Target, the ATP-dependent Clp protease proteolytic subunit from Actinidiaceae: MYLYEAIYSRGIIFLSGEIKAELANMLVGLMIYFGLKNPTDDNDMFMFISSPGGSIRHGTAIFDTMQTVTPRVHTVGLGLVASMAALILSGGEPTSRVALPHTRIMIHQPICTYMELFYNENLMQWNEMQKLRRQVVKMYMAKTGQVRRIVIKDLERDYFMSAIEAKNYGTFGIVDSVGSWQ

Starting design, a 91-residue minibinder: SDIREEAEEIIKRYNKFMDSDDDDDDEYMEEMSDLIEAIAKLIQKIQKILQDIDDDGDDDGDDDEKMAALKEILDDLLEILVKLLKRLIRR

A model of the two together, with the target as the first chain:
């Protein structure tokens, strides 16, 4: 896909659709490119997020890159922001994580469905999945200030929130503001 | 086409919003958020259309003129979007 320079030269990127390797590689590359082109701390990026989520590994790569690059990455949620996409939304620049008023935010842990693996490979996959789940819990705790027990309980099911409920999730919220003051 | 009409509607709404002296917190923020959402969605539509033209790899002349028109619309929308985003996230 050819991205037009007019968009990414202004620091605008879209996390749209399912998080797969192709989307993650593109977003990571764009964030790194923008950071290298603008090496000082005075440039900002804006990530619009409308996604049902996807791969934990690829979502974590996006999340980690946001924390690493020099530009501040502001997040703006719209439409549906679910699963790993909600985590990425929470990973935006503090005080600048935004949900538009009708955004629906959902958190849960992905369910691993393995049907065709050998016994030893199933155990190894299970152990890796448990490590990833613990990591996601820690990331939510760090970004929202929500207590561990509540995060674990909420992630065990599809937990849907309005934009305002997401702002009020934990001490700091999944987002810092909703597009209207309520 | 439909894209041009949608863009003209958004620009009209933006100009009305910017001409308003009303900076009432709830109504002002709601219209600003609605504009941001509309602009972001239209930019994504345009980007998808431009991607589809590029992926087809055709060299018919109508595609070149269509791309140029879409790029002009995209530039106008991006300028507006950045201005609204800076107002939305002010510190």

The site spans target residues in a helix (A6, I7, R10), in strands (including I12, F14, S16, F46 and F48) and in loops near both ends of the chain. The binder meets it with helices 2 and 3. Nothing here was measured: all structures and outcomes are computed predictions. Mutations always refer to the binder, and each variant is compared with the baseline, the best design so far.

What does L78I+E79D+V82I do to the starting design?

Predicted affinity increases, and this variant becomes the baseline. In helix 3, I78 packs against target A6, I7 and R10 just as leucine did. D79 forms a salt bridge with target R10, where glutamate had no steady contact, and position 82 shifts from target R10 to I12. The charge pair and the new hydrophobic contact could each help.

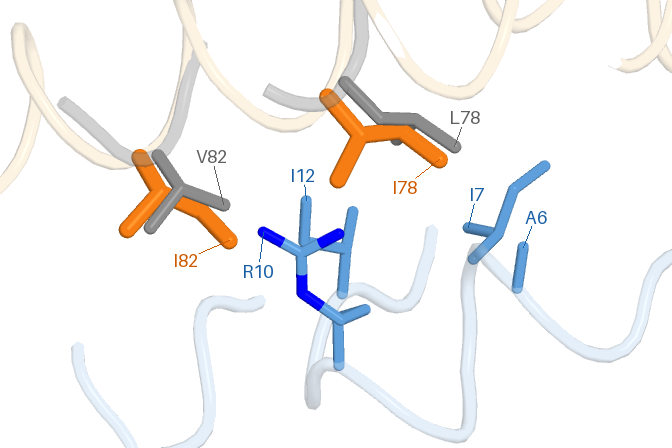
L78I and V82I beside target A6, I7, R10 and I12, with old side chains gray, new ones orange and target residues blue. Here and below, any dashes link polar atoms that lie close in one sampled model; a bond that most other predictions lack is treated as absent in the text.

How does D25R+Q47L+I78A compare?

Predicted affinity is essentially unchanged, so the baseline stays. Position 25, in a loop, makes no steady contact either way. L47 in helix 2 adds target Y4 to its contact with I7, while the small A78 gives up target A6 and I7 but keeps R10. Binder Q51, L74 and I82 pick up contacts, so gains and losses may cancel.

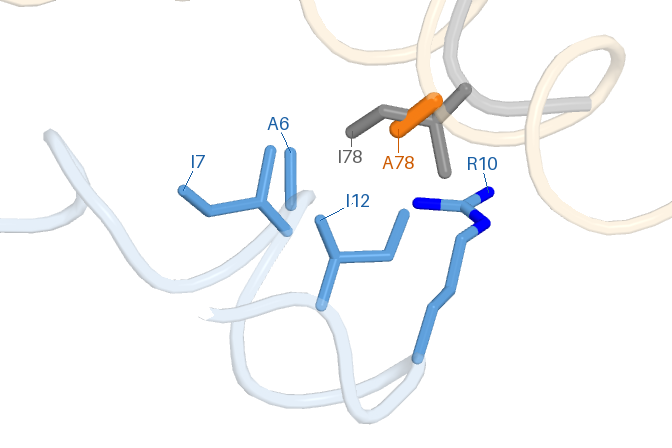
I78A with target A6, I7, R10 and I12.

What happens with I36T+Q44E+L74R?

Predicted affinity decreases sharply, and the model cannot place the binder with confidence. In the baseline, I36 packs on target F48, L74 lies against target Y4, and Q44 touches target F14 and hydrogen-bonds to S16. Putting polar or charged groups where aliphatic side chains met aromatic rings is a plausible cause.

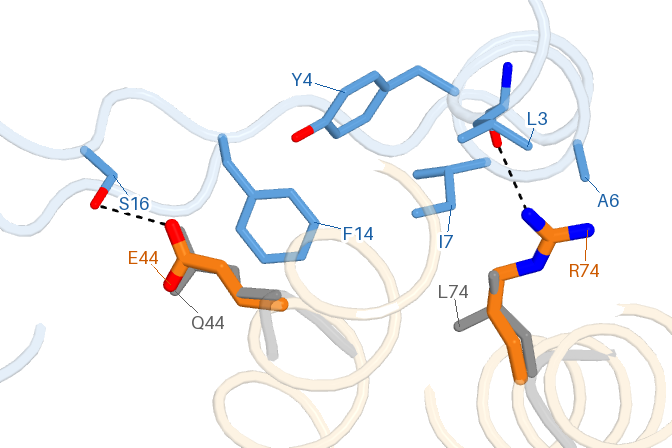
L74R and Q44E among target L3, Y4, A6, I7, F14 and S16.

Which way does M29F+K71N+I89V go?

This variant decreases predicted affinity. Position 29 trades target S180 for W181, and N71 loses the contact lysine made with target Y4. Near the end of helix 3, V89 keeps target F46 but no longer reaches H74 or S96. The shorter side chains may cost more than is returned by F29 and a new hydrogen bond from binder Q51 to target Y4.

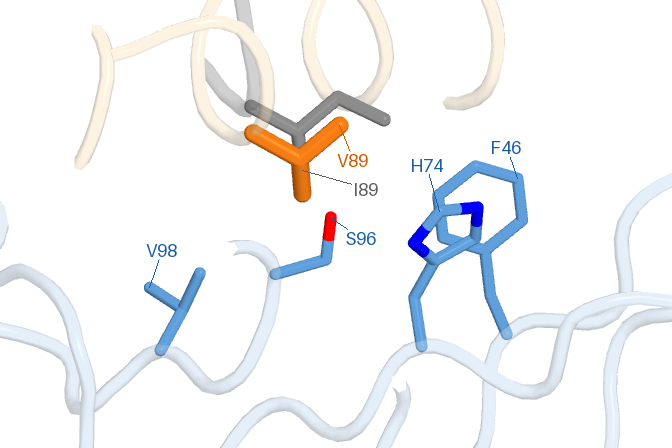
I89V near target F46, H74, S96 and V98.

What is the effect of A40L+Q44W+L85Y?

A large decrease in predicted affinity follows, with no reliable model of the complex. All three side chains grow: A40 sat against target F48, Q44 against target F14, and L85 against target F46 and F48. This aromatic surface may lack room for the extra bulk, and tryptophan is unlikely to reproduce the hydrogen bond to target S16.

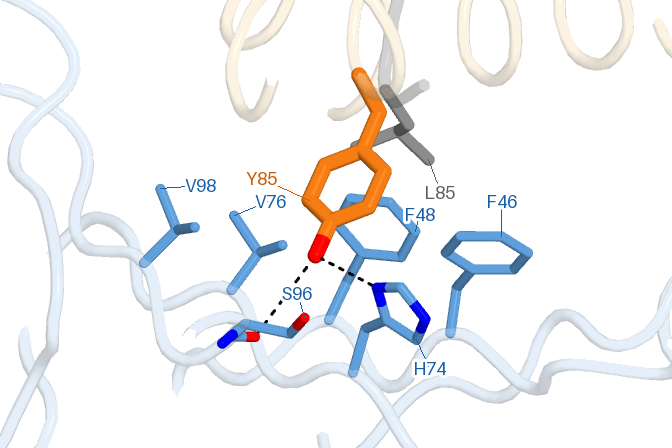
L85Y with target F46, F48, H74, V76, S96 and V98.

How does Q44E+Q47E+D75E fare?

Predicted affinity decreases steeply. E44 preserves the contacts with target F14 and S16, and E75 still hydrogen-bonds to target Y4. E47 moves from target I7 to L3, and binder I36 loses target F48. These modest shifts do not fully explain the drop, though neighboring negative charges at 44 and 47 may be unfavorable beside a hydrophobic surface.

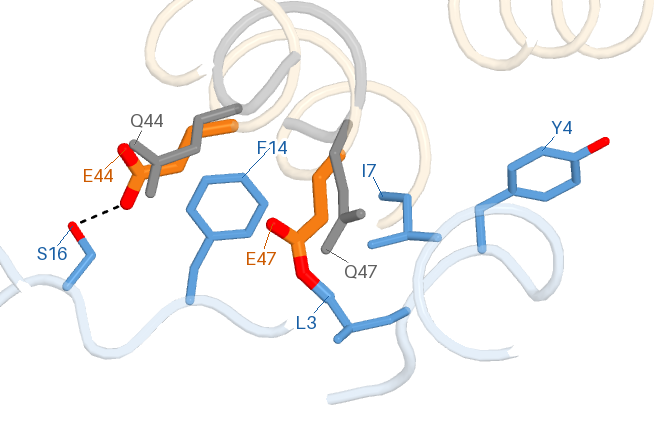
Q47E and Q44E beside target L3, Y4, I7, F14 and S16.

What comes of I36W+Q47V+L85F?

The result is a large decrease in predicted affinity and an uncertain binding position. Q47V shortens a side chain that touched target I7. I36 and L85 both packed on target F48, and their aromatic replacements may crowd it despite being hydrophobic.

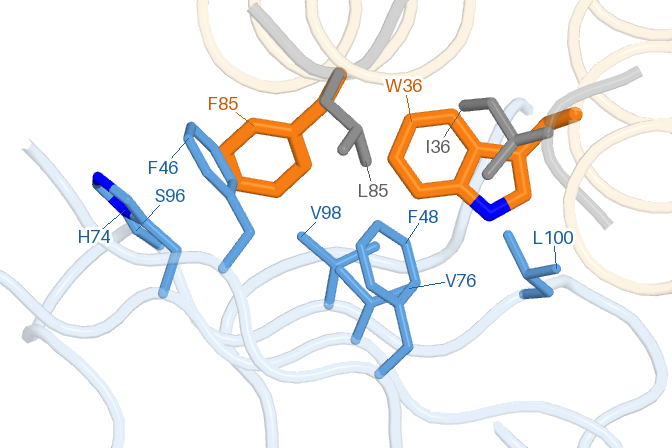
L85F and I36W with target F46, F48, H74, V76, S96, V98 and L100.

Where does M29K+Q44N+D75N leave the design?

Predicted affinity decreases greatly. K29 swaps target S180 for W181. N44, a methylene shorter than glutamine, still touches target F14 but loses the hydrogen bond to S16. N75 only grazes target Y4 and A6, whereas aspartate hydrogen-bonded to Y4. The missing polar contacts may account for the loss.

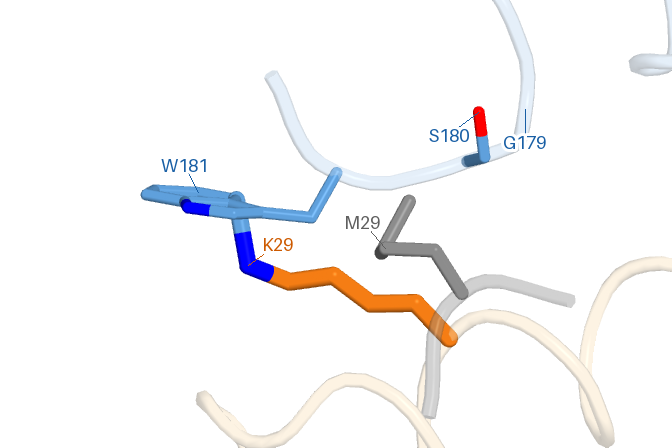
M29K near target G179, S180 and W181.

What does the model make of A40S+L81K?

It predicts a sharp decrease in affinity and finds no convincing arrangement of the pair. A40 and L81 met target F48 from different helices, and L81 also covered target I12. Burying a hydroxyl and a charge on this nonpolar patch probably costs interactions with water that the target cannot replace.

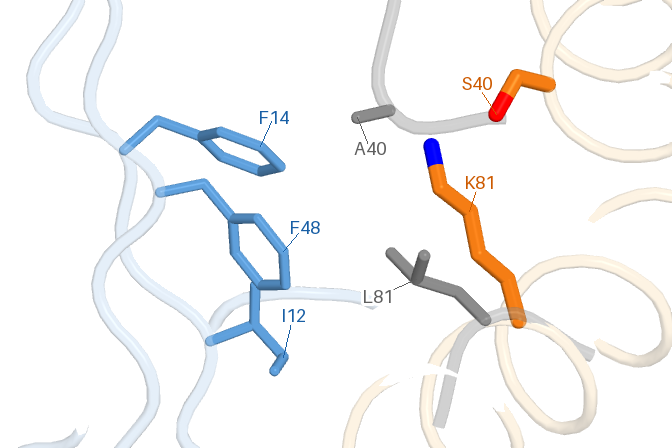
L81K and A40S beside target I12, F14 and F48.

What happens when Q47L+I89V is tried?

Predicted affinity decreases heavily, and the binder's placement becomes unreliable. Q47 had touched target I7, and I89 target F46, H74 and S96. Since Q47L appeared in a neutral variant and I89V in a weaker one, suspicion leans toward the shortened 89, but neither is tested alone.

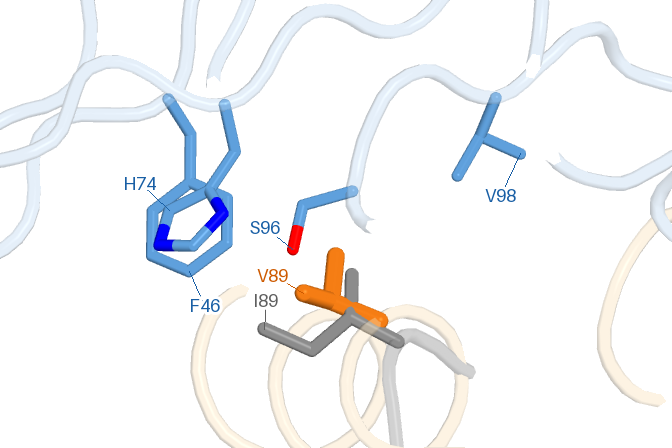
I89V with target F46, H74, S96 and V98.

How does E37Y+D79N affect the prediction?

Predicted affinity decreases. Y37 in helix 2 keeps target L100 and adds the target's L78, while neutral N79 reduces the salt bridge with target R10 to a hydrogen bond. The lost charge pairing may outweigh the added packing, or the tyrosine itself may fit poorly.

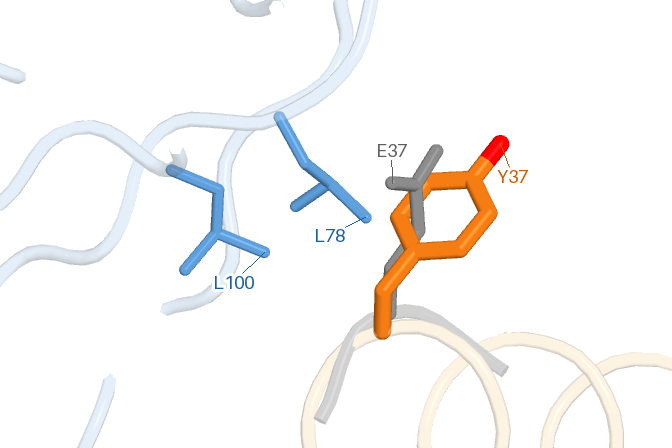
E37Y against target L78 and L100.

What follows from A40E+D79E+I82K?

There is a large decrease in predicted affinity, with no trustworthy complex to inspect. Charges replace the nonpolar side chains that met target F48 (A40) and I12 (I82), and K82 could also repel target R10. D79E lengthens that arginine's salt-bridge partner, but the starting design accommodated E79, so the other two mutations are likelier causes.

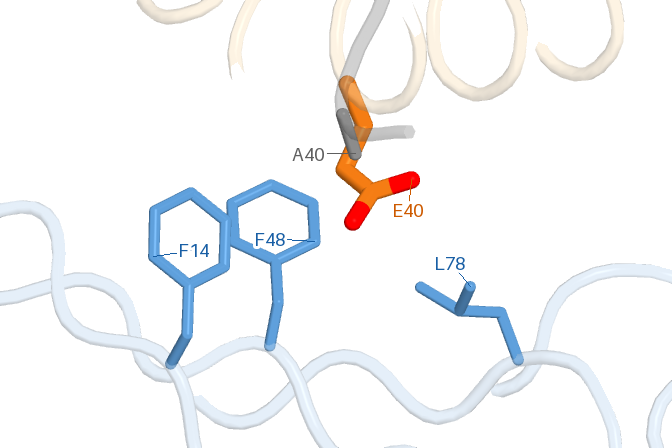
A40E near target F14, F48 and L78.

What about Q44E+K71Q+L88M?

Predicted affinity decreases drastically, and the model is unsure where the binder sits. K71 had packed on target Y4 and L88 on target V98, at opposite ends of the helix 3 contact surface. Disturbing both while charging position 44, beside target F14 and S16, may loosen the fit, but the contacts do not settle the cause.

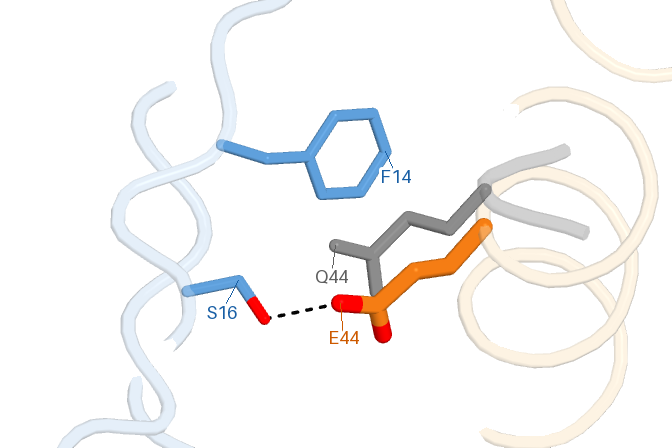
Q44E with target F14 and S16.

How does Q44E+I78A turn out?

Predicted affinity increases, and both mutations join the baseline. E44 retains the packing on target F14 and the hydrogen bond to S16. A78 keeps only target R10, binder I82 gains target F46, and binder Q47 leaves target I7. The smaller residue may let helix 3 settle differently, though the contacts do not clearly explain the gain. Glutamate at 44 is evidently acceptable, so the earlier losses involving it probably depended on the accompanying mutations.

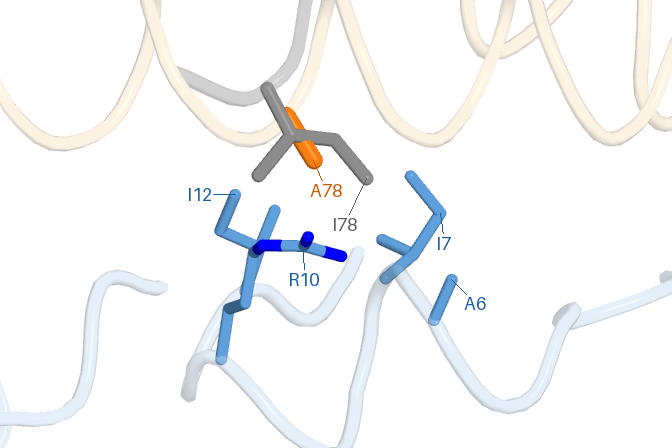
I78A beside target A6, I7, R10 and I12.

What does D25N+Q51E+I82L do?

It increases predicted affinity, and all three mutations are carried forward. Position 25 still has no steady contact. In helix 2, position 51 moves from target Y2 to M1, where glutamate packs and hydrogen-bonds to the backbone. L82 keeps target R10 and F46 but releases I12, which binder L85 takes up. The new hydrogen bond and the repacking are both plausible contributors.

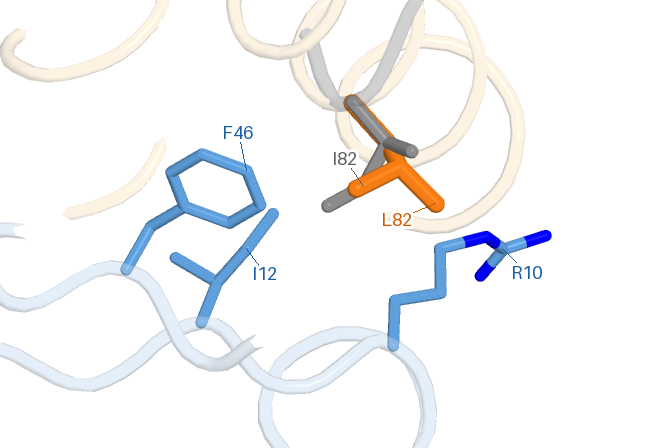
I82L with target R10, I12 and F46.

How does I43L+Q47L+I89V perform?

Predicted affinity decreases by a wide margin. I43 packed on target I7 and F14, but L43 only brushes F14. L47 contacts target Y4, I7 and F14, yet gives up L3 and glutamine's hydrogen bond to the Y4 backbone. V89 loses target S96. Binder K71 and L74 also leave target Y4, with L74 moving to I7, and E51 loses its hydrogen bond to target M1. Together, these changes suggest a looser hold on the target's N-terminus.

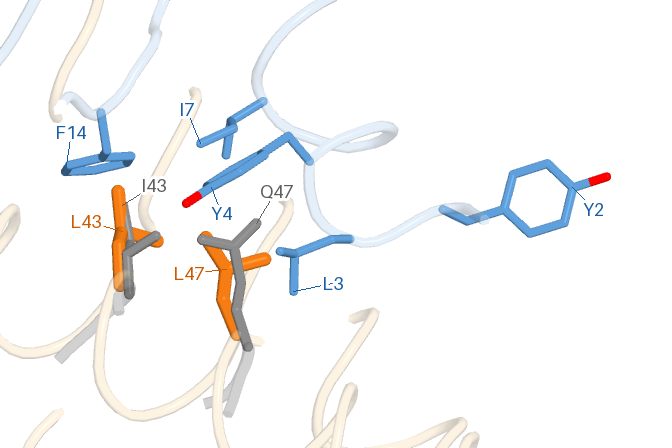
Q47L and I43L among target Y2, L3, Y4, I7 and F14.

The best design overall carries D25N+Q44E+Q51E+L78A+E79D+V82L relative to the start. Its modelled interface is confident, and its predicted affinity is far higher.

Final design: SDIREEAEEIIKRYNKFMDSDDDDNDEYMEEMSDLIEAIAKLIEKIQKILEDIDDDGDDDGDDDEKMAALKEILDDLADILLKLLKRLIRR

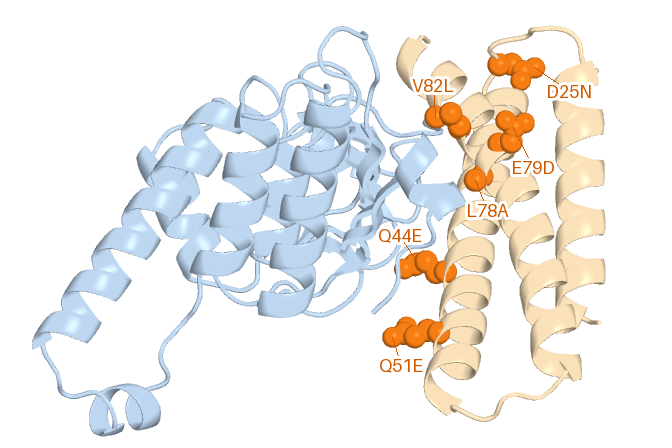
The final complex, with the target pale blue, the binder pale orange and side chains that differ from the start as orange spheres.

The predictions favor an aliphatic core against target I7, I12, F14, F46 and F48. The binder supplies it with I36, a small A40, I43, L81, L82 and L85, extended by L88 on target V98 and I89 on target F46, H74 and S96. Binder K71 and L74 cover target Y4, and alanine suffices at 78.

Around that core, the predictions favor polar side chains that reach a partner: S33 to the backbone of target G179, glutamate or glutamine at 44 to target S16, and Q47 and E51 to the backbone of target Y4 and M1. An acidic residue near target R10 also appears useful, with binder D75 making the salt bridge that D79 made earlier.

The changes to avoid, judging by predicted affinity, are polar, charged or bulkier replacements in the core, and shortening positions 44, 71 or 89. Because mutations always came in combination, these preferences are inferred from patterns across variants.